Student: The target is a JAB domain-containing protein, with this sequence: MRIDPALLDQVVEHALRDAPDECCGVIAVRDGEAIAVHELENVLQGPKPLGFEIDGLVLARLIDEIEDAGAELGAIYHSHTRSAPVPSQTDINFAALWPGVEWLIVGTKGDAPLVQSWLIDGPTVTEVAVTVAA

The starting minibinder is: QVLSEKQFEEVYYILKGEAKKMKAKGFSREEIMERLNKIVEEQAREYNADALSTKRIRNIAKVVVALL

Modelled complex:
Amino acid sequence: MRIDPALLDQVVEHALRDAPDECCGVIAVRDGEAIAVHELENVLQGPKPLGFEIDGLVLARLIDEIEDAGAELGAIYHSHTRSAPVPSQTDINFAALWPGVEWLIVGTKGDAPLVQSWLIDGPTVTEVAVTVAA
Amino acid sequence: QVLSEKQFEEVYYILKGEAKKMKAKGFSREEIMERLNKIVEEQAREYNADALSTKRIRNIAKVVVALL
């Protein structure tokens, strides 16, 4: 996906603001271009620095709203505050139901945020470029 | 018929409840999705849901399974 610097900054700022808790959200796209970042609450009842949970009803309504506006779900994002920004099993399972969705992970453990994006096709996990628009 | 927000919420909790029960019994995500699809069809028929509402119920089932 192509993403404006302002939208990518919004994702990174969300991750930094919520650290050491993991953050989460979604990115809406139209024709491969990011058009909105939707920040979501991490509702995990356990230790939030070690994981995240998205409220399923909230996510379902948001996907419906995005599709109703003529856009599509382009990416799901979350942060890793204590580990490398690689996809979890939950990410792999969700990818099977929405093929082509990118998994954008912001690592905040280091001195600077690290953003990586992934495509998941069954057992195959492939890093893809985050293309910042000019 | 266009379903109300309360009706969508009711369907969500029906599907979530069934999925959690099946997961606890050791059913696979594929088996759970198959069962939830049947419940979606039953709920759409019971509510006489229009095509858009039925699509939204199907999205609910996908989200429920994805977040198990």

Tutor: All the structures and outcomes here are computed predictions, so real binding may differ.

Student: The first round swaps binder tyrosine 12 to isoleucine and asparagine 59 to lysine. Is the predicted effect on affinity positive, negative, or null?

Tutor: Strongly negative. In the starting design, our reference, Tyr12 rests against target Gly56 and Leu57, while Asn59 hydrogen-bonds to target Asp64 and Glu67. The variant cannot be placed reliably on the target, and either swap could be responsible.

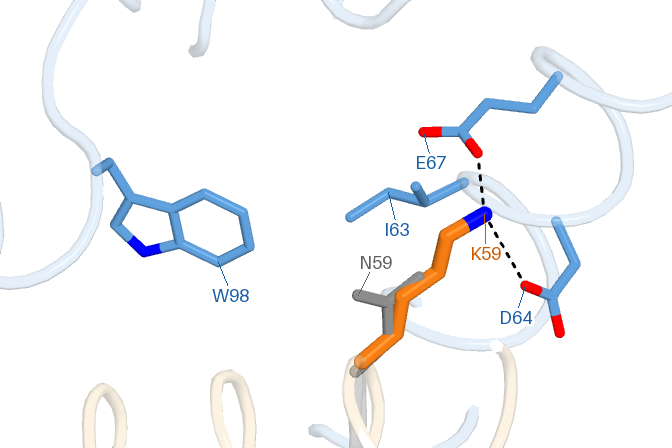
Asparagine 59 (gray) to lysine (orange), with target Ile63, Asp64, Glu67 and Trp98 in blue. Here and below, any dashes link polar atoms that lie close in one sampled model; the text counts only contacts that most of the models share.

Student: Does swapping valine 63 to tryptophan enhance predicted affinity over the reference?

Tutor: No, it diminishes it. Val63, on the binder's third helix, fits among target Gly56, Leu59, Ala60 and Trp98. With tryptophan the binding arrangement becomes uncertain, probably because the rings are too bulky for that space.

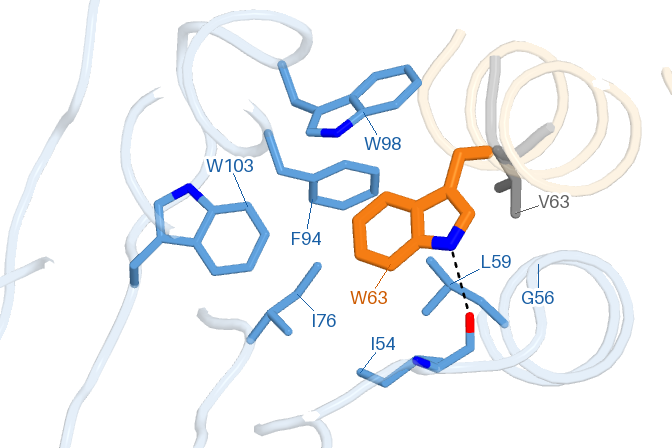
Valine 63 to tryptophan, with target residues including Gly56, Leu59, Phe94 and Trp98.

Student: Should leucine 52 to proline make a better or a worse binder?

Tutor: Neither; it is predicted to stay comparable and is not kept. Leu52 only grazes target Asp68, and proline makes no lasting contact. Binder Arg56 shifts its salt bridge from target Asp68 to Asp64, so little seems lost.

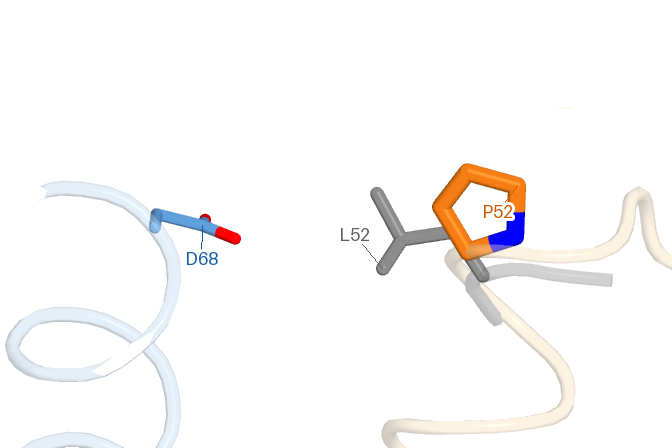
Leucine 52 to proline, with target Asp68.

Student: What is the expected effect on affinity of glutamate 9 to phenylalanine?

Tutor: Essentially null, so the reference stands. Either side chain on the binder's first helix lies against target Leu57, and the aromatic ring finds no additional partner.

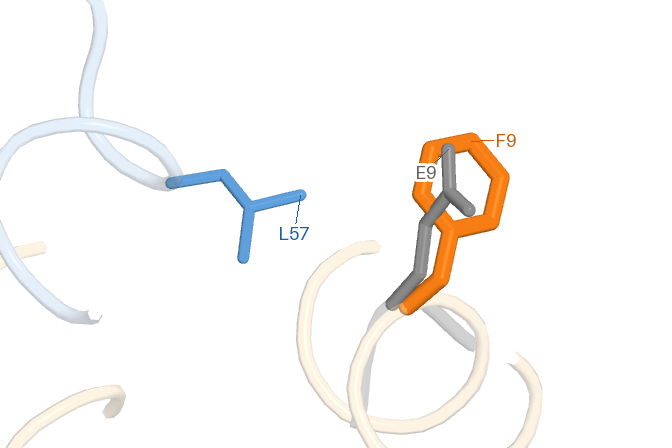
Glutamate 9 to phenylalanine, with target Leu57.

Student: Do glutamate 5 to glutamine and lysine 55 to alanine enhance modelled affinity?

Tutor: No, it falls. Two salt bridges disappear: binder Glu5 with target Arg61, and binder Lys55 with target Glu67. Glutamine still touches Arg61, while alanine has no stable partner. Lost charge pairing is a likely cause, though the swaps are not separated.

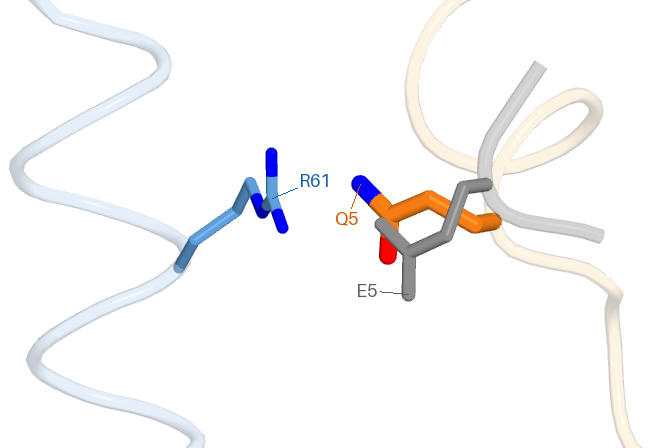
Glutamate 5 to glutamine, with target Arg61.

Student: Is the binder better or worse with asparagine 59 to arginine and leucine 67 to glutamine?

Tutor: Better, by prediction, and this becomes the reference. Arg59 replaces hydrogen bonds with salt bridges to target Asp64 and Glu67, and lies along target Ala60 and Ile63. Where Leu67 only brushes the target, Gln67 meets its Glu53, Ile54 and Phe94 and hydrogen-bonds to the Ile54 backbone. Either swap, or both, may supply the gain.

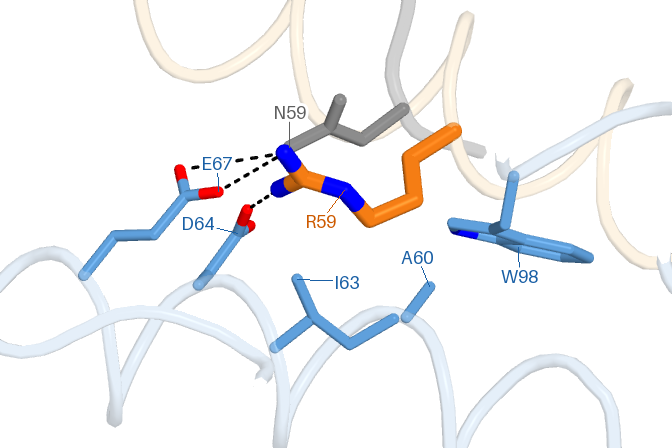
Asparagine 59 to arginine, with target Ala60, Ile63, Asp64 and Glu67.

Student: Is the effect of arginine 29 to aspartate with arginine 56 to proline positive, negative, or null?

Tutor: Strongly negative in the prediction. Arg29, on the binder's second helix, hydrogen-bonds to the backbone of target Asn93, a contact aspartate loses. Pro56 gives up the salt bridge to target Asp64 and may distort the third helix. New contacts from binder Phe8 do not compensate.

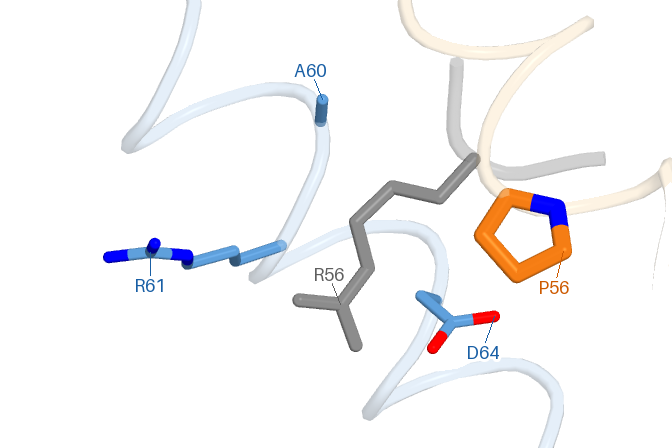
Arginine 56 to proline, with target Ala60, Arg61 and Asp64.

Student: Does lysine 62 to valine with glutamine 67 to isoleucine raise predicted affinity?

Tutor: No, it lowers it. Lys62 touches target Leu97 and Trp98 and hydrogen-bonds to the Leu97 backbone; valine keeps none of this. Ile67 retains only target Phe94. Neither new side chain can hydrogen-bond to the target's backbone, which may explain the combined loss.

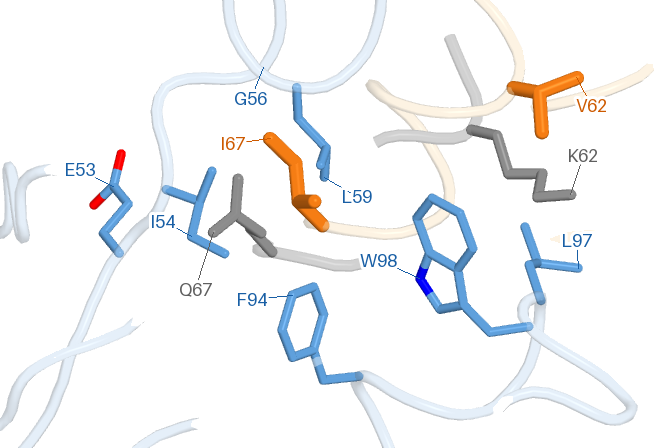
Glutamine 67 to isoleucine and lysine 62 to valine, with target Ile54, Phe94, Leu97 and Trp98.

Student: Would valine 63 to leucine plus alanine 66 to isoleucine give a better or a worse binder?

Tutor: A far worse one is predicted. Leu63 keeps valine's partners and adds target Ala60. Ala66 sits against target Phe94 and Trp98, and isoleucine adds target Leu97. The extra contacts may reflect crowding more than improved fit.

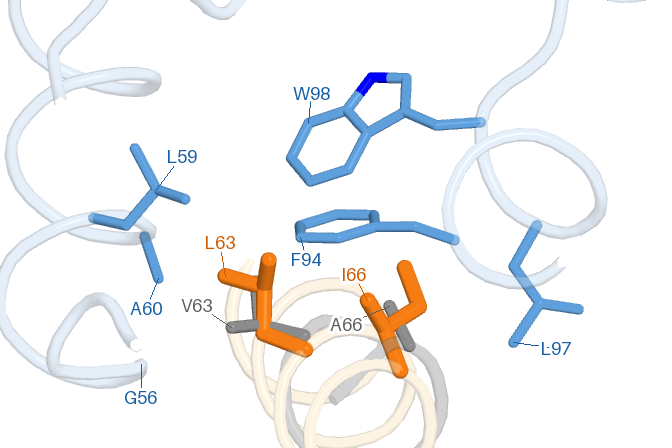
Valine 63 to leucine and alanine 66 to isoleucine, with target Ala60, Phe94, Leu97 and Trp98.

Student: How do arginine 59 to methionine and alanine 66 to isoleucine affect computed affinity?

Tutor: Very negatively. Methionine preserves the packing against target Ala60 and Ile63 but cannot form arginine's salt bridges. Ile66 again reaches target Leu97, and its presence means the loss cannot be pinned on the missing charge.

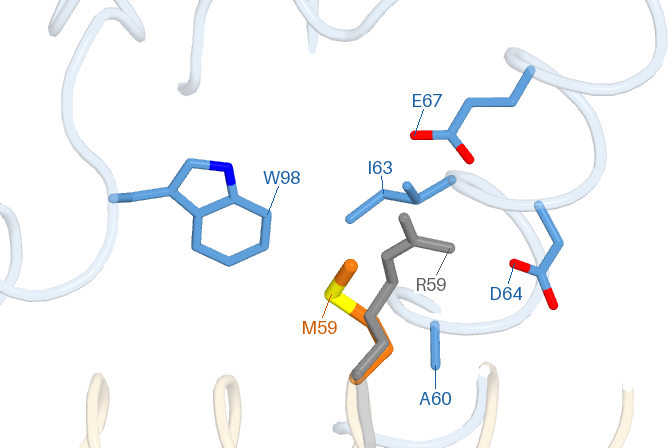
Arginine 59 to methionine, with target Ala60, Ile63, Asp64 and Glu67.

Student: Does alanine 66 to isoleucine alone enhance predicted affinity?

Tutor: No, it drops sharply, so this swap could account for the previous two rounds. Isoleucine touches target Phe94 and Trp98 just as alanine does, but binder Tyr12 loses a hydrogen bond to the target's Gly56 backbone. The branched side chain may be too large for close seating against those rings.

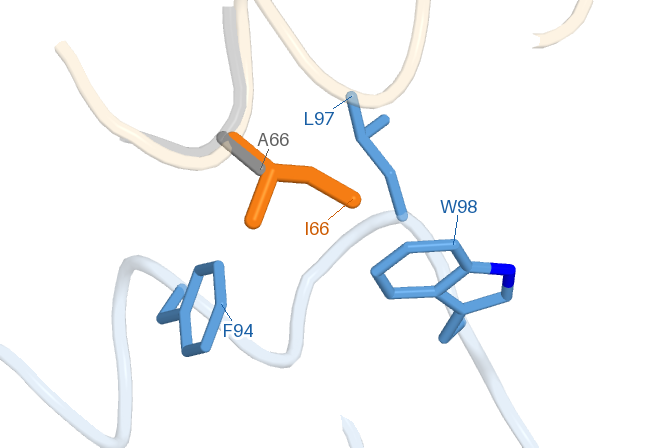
Alanine 66 to isoleucine, with target Phe94, Leu97 and Trp98.

Student: Does arginine 56 to glutamate leave the binder better or worse?

Tutor: Far worse, as modelled. Arg56 forms a salt bridge with target Asp64, whereas glutamate puts negative charge beside target Asp64 and Asp68. Repulsion from this acidic stretch of helix is the likely reason.

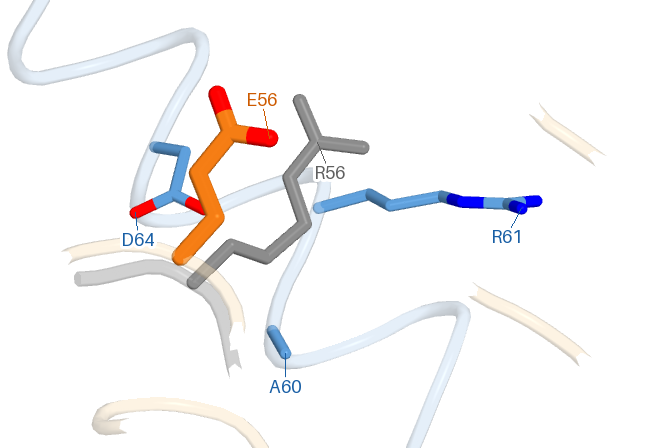
Arginine 56 to glutamate, with target Ala60, Arg61 and Asp64.

Student: What is the predicted effect of phenylalanine 8 to threonine with arginine 59 to glutamate?

Tutor: Strongly negative. Binder position 8 only skims target Leu57 either way. Glu59 loses the salt bridges to target Asp64 and Glu67 and most of arginine's packing. That looks costly, but this round does not isolate it.

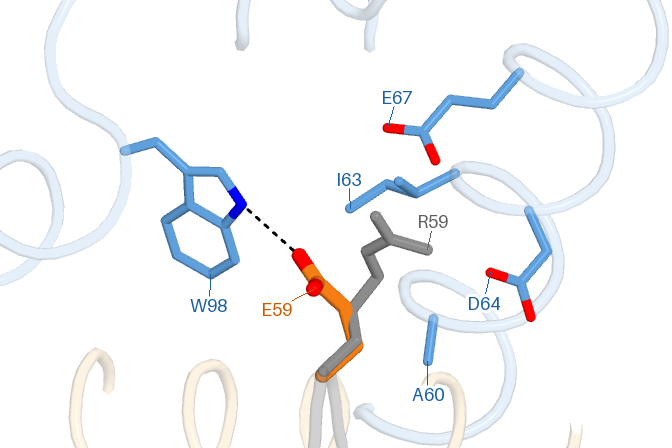
Arginine 59 to glutamate, with target Ala60, Ile63, Asp64 and Glu67.

Student: Does phenylalanine 8 to lysine enhance expected affinity over the reference?

Tutor: Yes, and it becomes the new reference. Like phenylalanine, Lys8 hardly touches target Leu57, but it also approaches target Asp64. Binder Arg56 moves away from the like-charged target Arg61 and regains its salt bridge to target Asp68, while binder Glu5 adds a backbone hydrogen bond with Arg61. The benefit may come from better charge matching across this area.

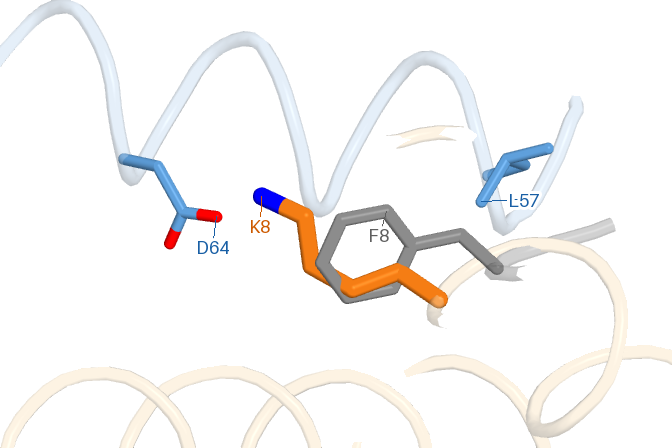
Phenylalanine 8 to lysine, with target Leu57 and Asp64.

Student: Does arginine 59 to proline make a better or a worse binder?

Tutor: A much worse one, by prediction. Proline loses arginine's packing and salt bridges, scarcely reaching target Asp64. Binder Lys55 and Arg56 lose salt bridges too, suggesting that proline, which lacks a backbone amide hydrogen, disturbs the helix.

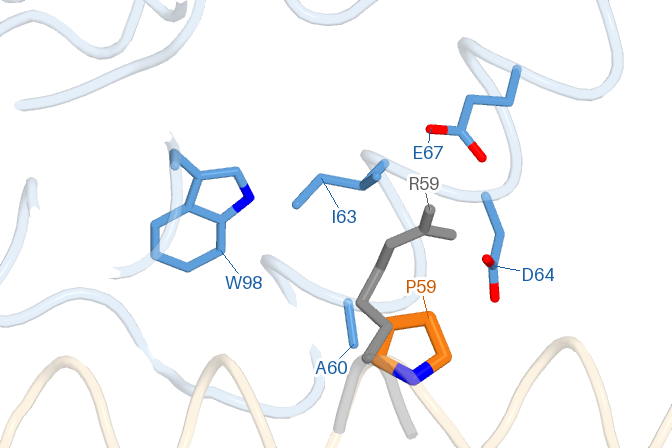
Arginine 59 to proline, with target Ala60, Ile63, Asp64 and Glu67.

Student: With binder Lys8 in place, is alanine 66 to isoleucine positive, negative, or null?

Tutor: Again strongly negative for predicted affinity. Isoleucine extends alanine's contact with target Phe94 to Leu97 and Trp98, but binder Gln67 stops packing against target Ile54 and Phe94. Bulk here seems to dislodge a neighbor.

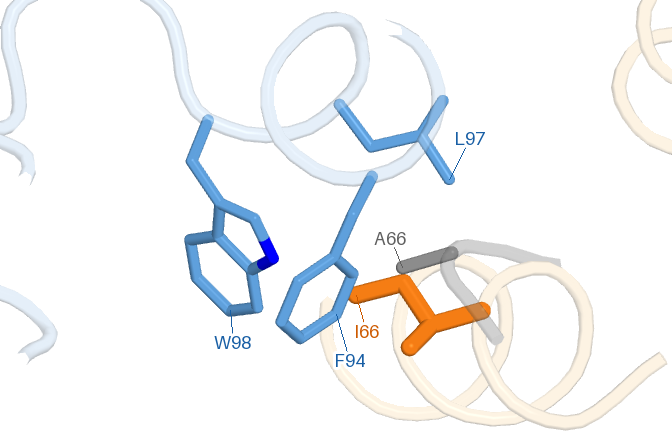
Alanine 66 to isoleucine, with target Phe94, Leu97 and Trp98.

Student: Is modelled affinity enhanced by alanine 66 to serine?

Tutor: Yes, and the reference now carries this swap. Serine keeps the contact with target Phe94 and adds a hydrogen bond to target Trp98. It appears small enough to fit while offering a hydroxyl to the indole NH.

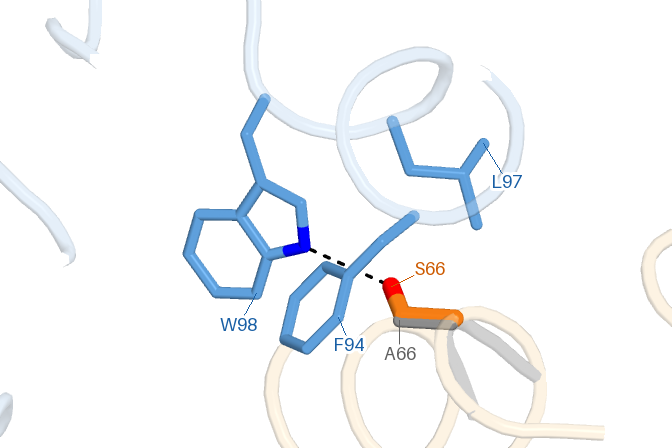
Alanine 66 to serine, with target Phe94, Leu97 and Trp98.

Student: Do glutamate 5 to lysine and arginine 59 to glutamate make the binder better or worse?

Tutor: Neither; it is predicted to be comparable, so the reference stays. Salt bridges give way to like-charge pairings: binder Lys5 near target Arg61, and binder Glu59 near target Asp64 and Glu67. Binder Tyr13 gains contact with target Leu57, and binder Arg56 pairs with target Glu67. These contacts do not really explain why Glu59 is tolerated here when the earlier variant carrying it fares so poorly.

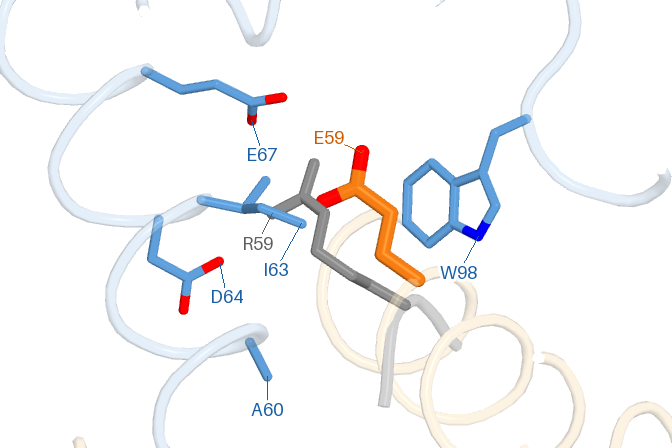
Arginine 59 to glutamate, with target Ala60, Ile63, Asp64 and Glu67.

Student: Which design is best overall?

Tutor: The one combining phenylalanine 8 to lysine, asparagine 59 to arginine, alanine 66 to serine and leucine 67 to glutamine. It is predicted to bind far better than the start, with a confidently modelled interface. Its sequence is: QVLSEKQKEEVYYILKGEAKKMKAKGFSREEIMERLNKIVEEQAREYNADALSTKRIRRIAKVVVSQL

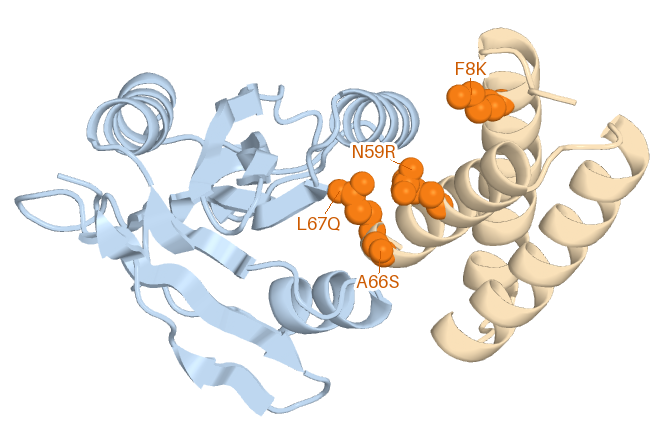
The final complex, with the target pale blue, the binder pale orange and side chains that differ from the start as orange spheres.

Student: What does this target want from a binder?

Tutor: The predictions favor an interface carried mainly by the binder's third helix, with positive charge facing target Asp64, Glu67 and Asp68. Binder Arg56 and Arg59 supply it, with Lys8 nearby on the first helix. The case for charge is clearest at 56 and mixed at 59.

Against the target's hydrophobic patch around Leu59, Phe94 and Trp98, they favor compact side chains: valine at 63, and at 66 a serine that can also hydrogen-bond. Around this patch, long polar side chains reach the target's backbone, with binder Arg29, Lys62 and Gln67 bonding to target Asn93, Leu97 and Ile54 respectively. On the first helix, Tyr12 covers target Gly56 and Leu57, and Glu5 pairs with target Arg61.

The predictions argue against bulk at binder positions 63 and 66, negative charge at 56, proline at 56 or 59, and replacing the hydrogen-bonding side chains at 62 and 67 together with hydrophobic ones.